User: The target is the lipase secretion chaperone of Vibrio parahaemolyticus, or one domain of it: ALSALEPFEHNHLKLEQLTMLNEAILNLQLQYFNEVQITQLFDEENRLRQLALEKLTIKTQASDIESQTHLLNQALSEQPDYIRESERNNALAEQLEQASQLDPQDKYIARVALVGDAGAQRLQK

The starting binder is a nanobody: QVQLVETGGGLVQAGGSLRLSCAASGNIDIILNAGWYRQAPGKQRELVAAIFYFGRTLYADSVQGRFTISRDNAKNAVYLQMNSLTPEDTAVYFCNAIARDRDEPGKLYDYWGQGTQVTVSS

Where do they meet?

Reply: All three CDRs and part of the framework lie against a largely helical surface, where the target's Glu16, Glu23 and Glu54 sit among nonpolar residues. Numbering is sequential along each chain, not by an antibody scheme. The structures and binding changes are all computed, not measured.

User: What happens with L32R and L58Y?

Reply: Predicted binding is greatly reduced, and the candidate has no reliable pose. In the parent, the best design so far, CDR1's Leu32 rests on target Thr19 and Glu23, and CDR2's Leu58 on Ile58, Gln74 and Ala75. Either larger side chain could crowd its site.

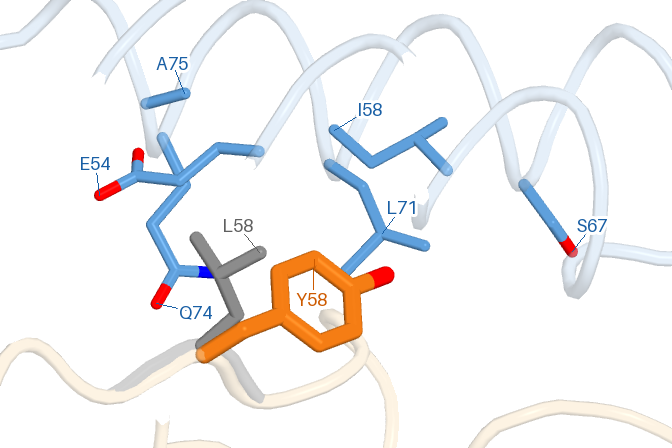
L58Y overlaid on the parent's pose near target Ile58, Gln74 and Ala75, with the old side chain gray, the new orange and target residues blue. The close-ups each come from a single predicted structure, whose polar contacts are dashed; the description keeps to bonds found in a majority of the models.

User: And G106P in CDR3?

Reply: It scores below the parent. Gly106 only grazes target Met20, and proline makes no consistent contact. That explains little, though the loop may need glycine's flexibility.

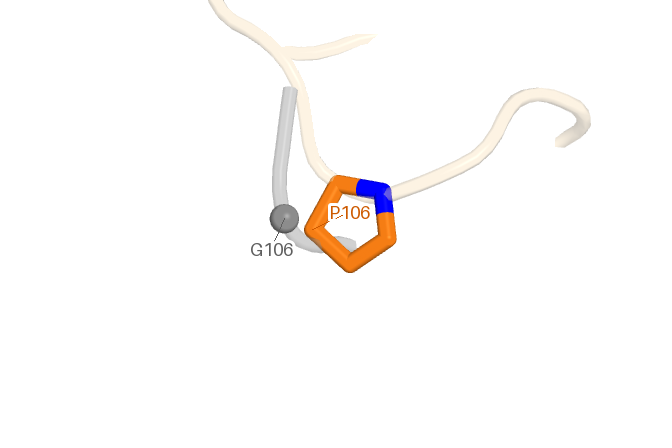
G106P, with no target residue near enough to draw.

User: What about R56P with Y109K?

Reply: This is a much poorer predicted binder, with no dependable placement. CDR3's Tyr109 merely brushes target Glu16, whereas CDR2's Arg56 packs against Gln50 and forms a salt bridge with Glu54. Losing that charge pair is a plausible cause, but both mutations could contribute.

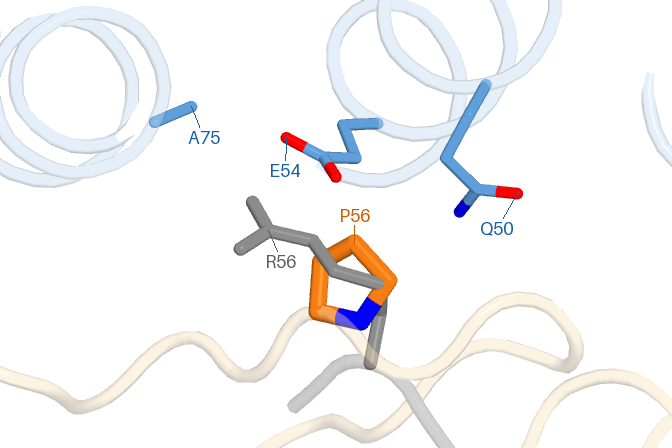
R56P near target Gln50, Glu54 and Ala75.

User: And R56A alone?

Reply: Predicted binding is far weaker, and the pose becomes uncertain. Alanine has neither the reach to target Gln50 nor the charge for Glu54, so this single mutation suggests that Arg56 anchors the interface.

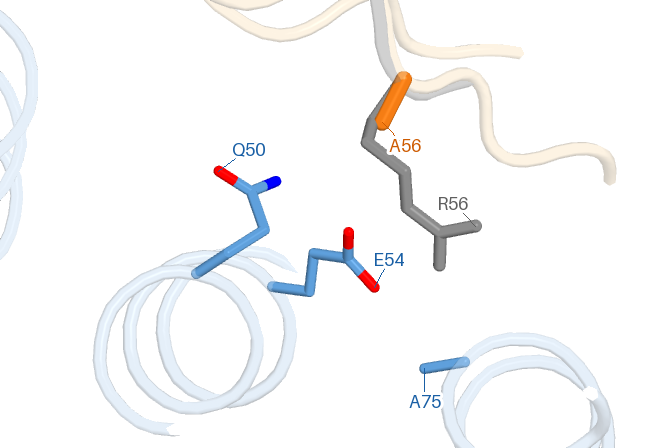
R56A on the parent's pose, beside target Gln50, Glu54 and Ala75.

User: How does L32T fare?

Reply: Predicted binding is essentially unchanged, so the parent stays. Threonine skims target Thr19 and loses Glu23. The binder's Tyr53 shifts from Glu23 to Leu26 and its Ile98 gains Thr19, while CDR2 gives up contacts with Gln50 and Leu53. Leucine appears dispensable here.

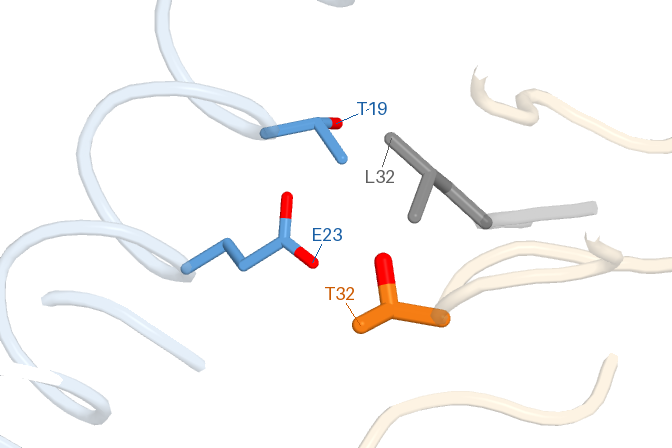
L32T beside target Thr19 and Glu23.

User: What do R56L, I98V and L108Q do together?

Reply: The candidate scores far below the parent and lacks a credible pose. Leucine cannot form Arg56's salt bridge. In CDR3, valine shortens the side chain covering target Leu15 and Glu16, and glutamine makes the one against Glu16, Thr19 and Met20 polar. Losing Arg56 could suffice, so the other mutations cannot be judged.

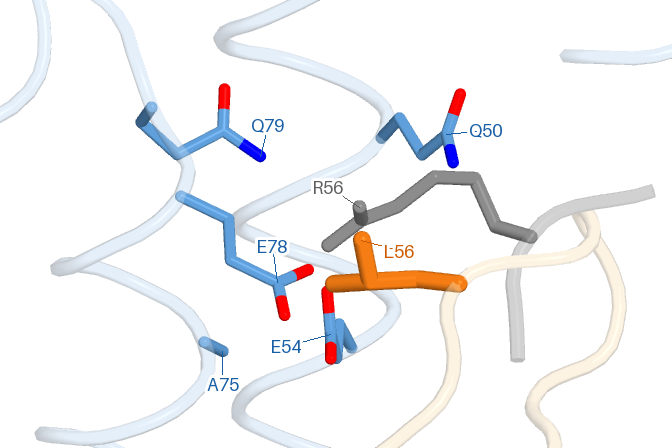
R56L near target Gln50, Glu54 and Ala75.

User: What about L58V, L108D and D110H?

Reply: Predicted binding drops sharply, leaving no clear pose. Valine may fall short of Leu58's partners, and Asp108 would bring negative charge toward target Glu16. His110 removes a like charge near Glu16, but replaces a residue with a backbone hydrogen bond to it. Their effects cannot be separated.

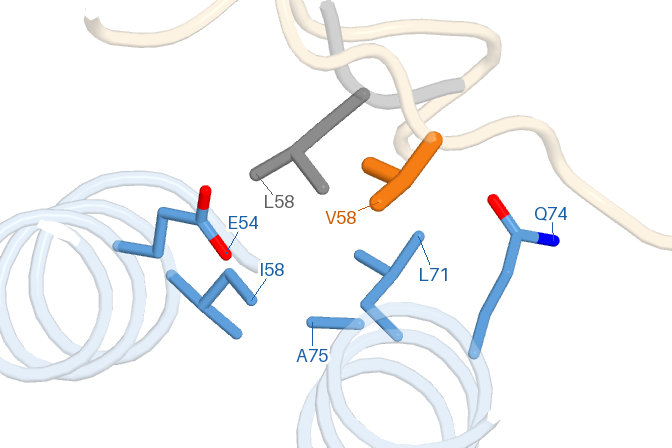
L58V near target Ile58, Gln74 and Ala75.

User: And F52D, R56K and N96S?

Reply: Predicted binding is much weaker, without a trustworthy pose. CDR2's Phe52 covers target Leu53, Glu54 and Thr57, so aspartate swaps a packing ring for a charge likely to repel Glu54. CDR3's Asn96 hardly contacts Gln61. Lys56 stays positive, but this combination cannot show whether it could replace arginine.

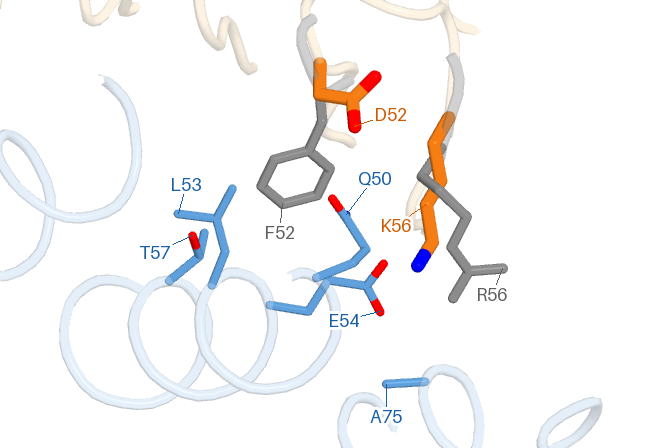
R56K and F52D on the parent's pose, near target Gln50, Leu53, Glu54 and Thr57.

User: How about I30R, L32N and F54N?

Reply: Predicted binding is improved, and this candidate becomes the parent. In CDR1, Ile30 has no stable contact, whereas Arg30 forms a salt bridge with target Glu23; Asn32 keeps only Thr19. In CDR2, Phe54's packing on Glu23 and Leu26 gives way to Asn54 against Gln50, and Tyr53 picks up Leu26. Polar surroundings plausibly suit Glu23, though no mutation earns the credit alone.

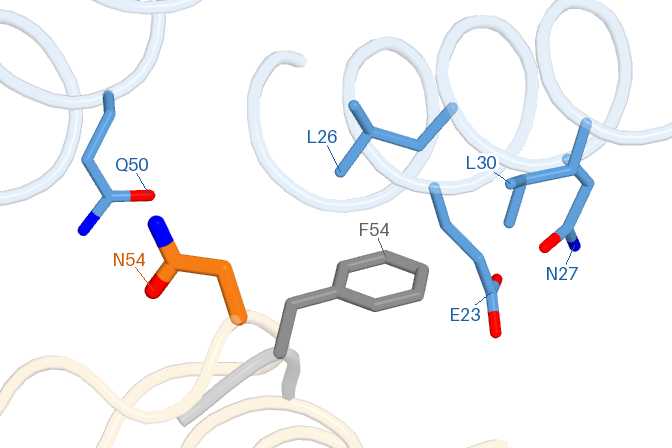
F54N with target Glu23, Leu26, Asn27 and Gln50.

User: What does R100A do?

Reply: It gives a better predicted binder and is carried forward. CDR3's Arg100 loses its salt bridge to target Glu23, and alanine makes no lasting contact, but the binder's Asn32 gains a hydrogen bond to Glu23. With Arg30 already paired there, another arginine may be redundant or in the way.

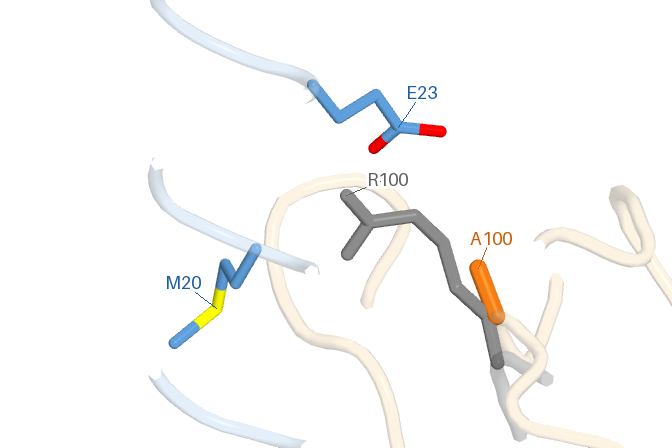
R100A near target Met20 and Glu23.

User: And F52L with R56S?

Reply: The pair scores well below the parent, with no convincing pose. Leucine offers less surface than Phe52 to target Glu54 and Thr57. Serine presumably cannot replace Arg56's packing, its salt bridge or its hydrogen bond to the Ala75 backbone in this parent.

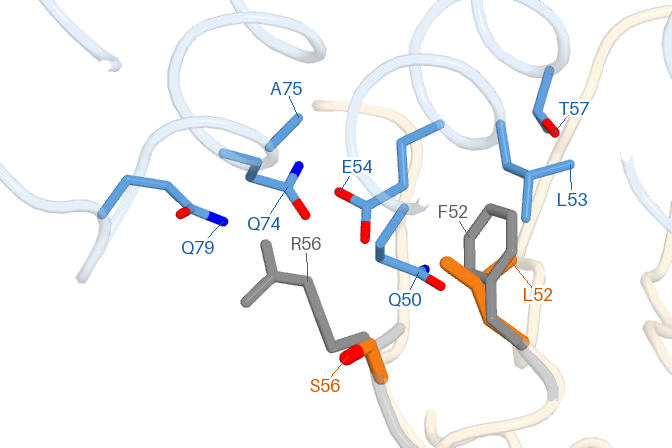
R56S and F52L on the parent's pose, near target Gln50, Glu54, Thr57 and Ala75.

User: What about N33I in CDR1?

Reply: Predicted binding is reduced. Asn33 hydrogen-bonds to target Thr19, while isoleucine only grazes Leu15, Thr19, Leu53 and Thr57. The binder's Asp110 also loses its packing and backbone hydrogen bond with Glu16. The mutation seems to surrender polar contacts without firm packing in return.

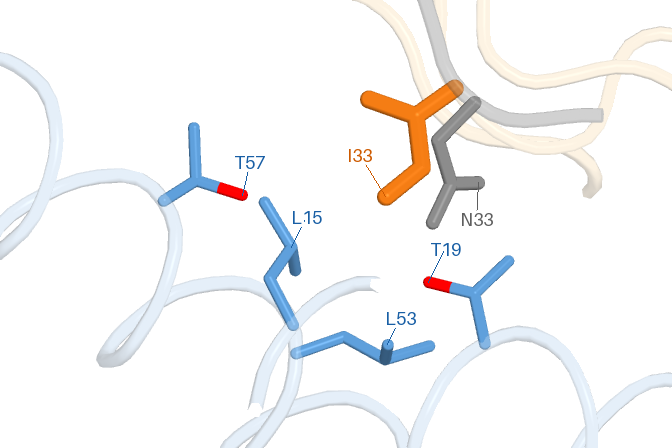
N33I among target Leu15, Thr19, Leu53 and Thr57.

User: And F52P, Y53V and N54D?

Reply: The result is a far poorer predicted binder whose placement is unresolved. CDR2 loses the rings lying on target Glu54, Thr57 and Leu26, and the residue brushing Gln50 turns negative near an acidic surface. Proline may also distort the loop. Any of these could matter.

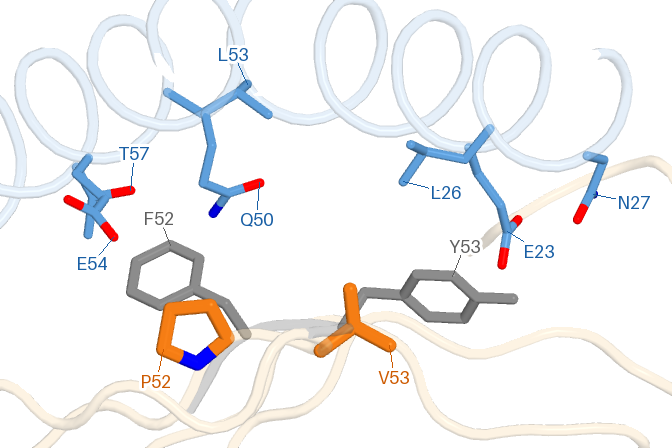
F52P and Y53V near target Leu26, Glu54 and Thr57.

User: How do N33Y and L108V fare?

Reply: Predicted binding is stronger, making this the new parent. Tyr33 trades the hydrogen bond to target Thr19 for packing on Leu15 and Thr57, while Val108 keeps Met20 but leaves Thr19. In the framework, Tyr37 gains target Phe8, and Leu47 gains Thr57 and a backbone hydrogen bond to Gln61. The binder's Leu58 loses Ile58, and Asp110 its backbone bond to Glu16. Tyrosine may fill space that isoleucine cannot, but its effect is not isolated from valine's.

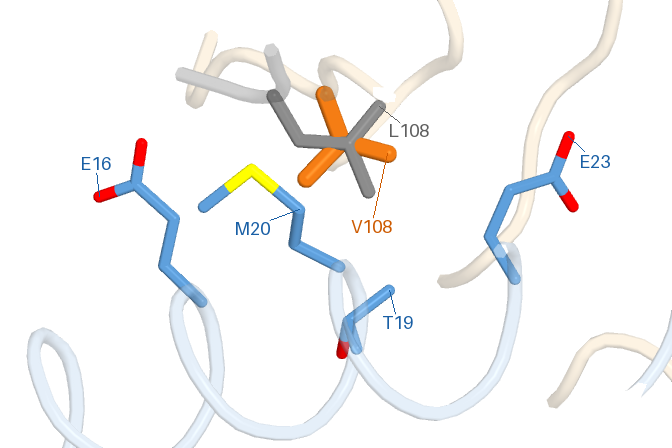
L108V near target Glu16, Thr19 and Met20.

User: What about N96G, I98R and Y109W?

Reply: Predicted binding is greatly reduced. Arg98 touches target Leu15, Glu16 and Thr19 just as Ile98 does, while positions 96 and 109 lose faint contacts with His12 and Glu16. The binder gains hydrogen bonds to Asn27 and Gln61 and packing on Ile58, but Tyr33 leaves Leu15, and Tyr37 and Arg45 leave Phe8. That lost nonpolar packing may outweigh the gains.

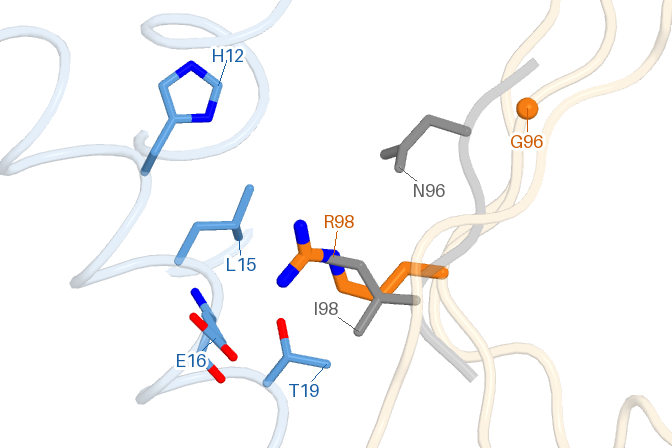
I98R and N96G near target His12, Leu15, Glu16 and Thr19.

User: Which design is best overall?

Reply: The one carrying I30R, L32N, N33Y, F54N, R100A and L108V, whose predicted binding is far stronger than the start's, with a confidently modelled interface: QVQLVETGGGLVQAGGSLRLSCAASGNIDRINYAGWYRQAPGKQRELVAAIFYNGRTLYADSVQGRFTISRDNAKNAVYLQMNSLTPEDTAVYFCNAIAADRDEPGKVYDYWGQGTQVTVSS

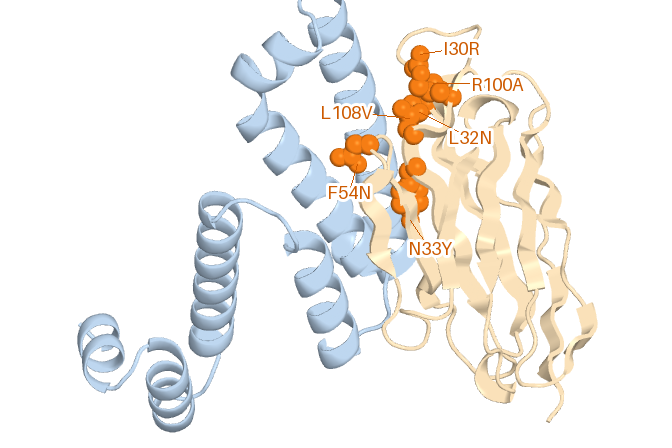
The final complex, with the target pale blue, the binder pale orange and mutated side chains as orange spheres.

User: What does this target want from a binder?

Reply: The predictions most clearly favor arginine at binder position 56, which pairs with target Glu54 and, in the best design, hydrogen-bonds to the backbone of Gln74, Ala75 and Ser77. At target Glu23, they favor Arg30 and a hydrogen-bonding Asn32, with a small residue at position 100.

They also support aromatic and nonpolar packing, though this evidence comes from combined mutations. Phe52 and Leu58 cover the area around target Thr57, Tyr53 meets Leu26, Tyr33 and Ile98 cover Leu15, Val108 meets Met20, and the framework packs against Phe8.

They argue against replacing Arg56, or placing isoleucine at 33 or proline at 106. More tentatively, avoid new negative charges near the target's glutamates, and avoid trading nonpolar packing for extra polar contacts around Phe8 and Leu15.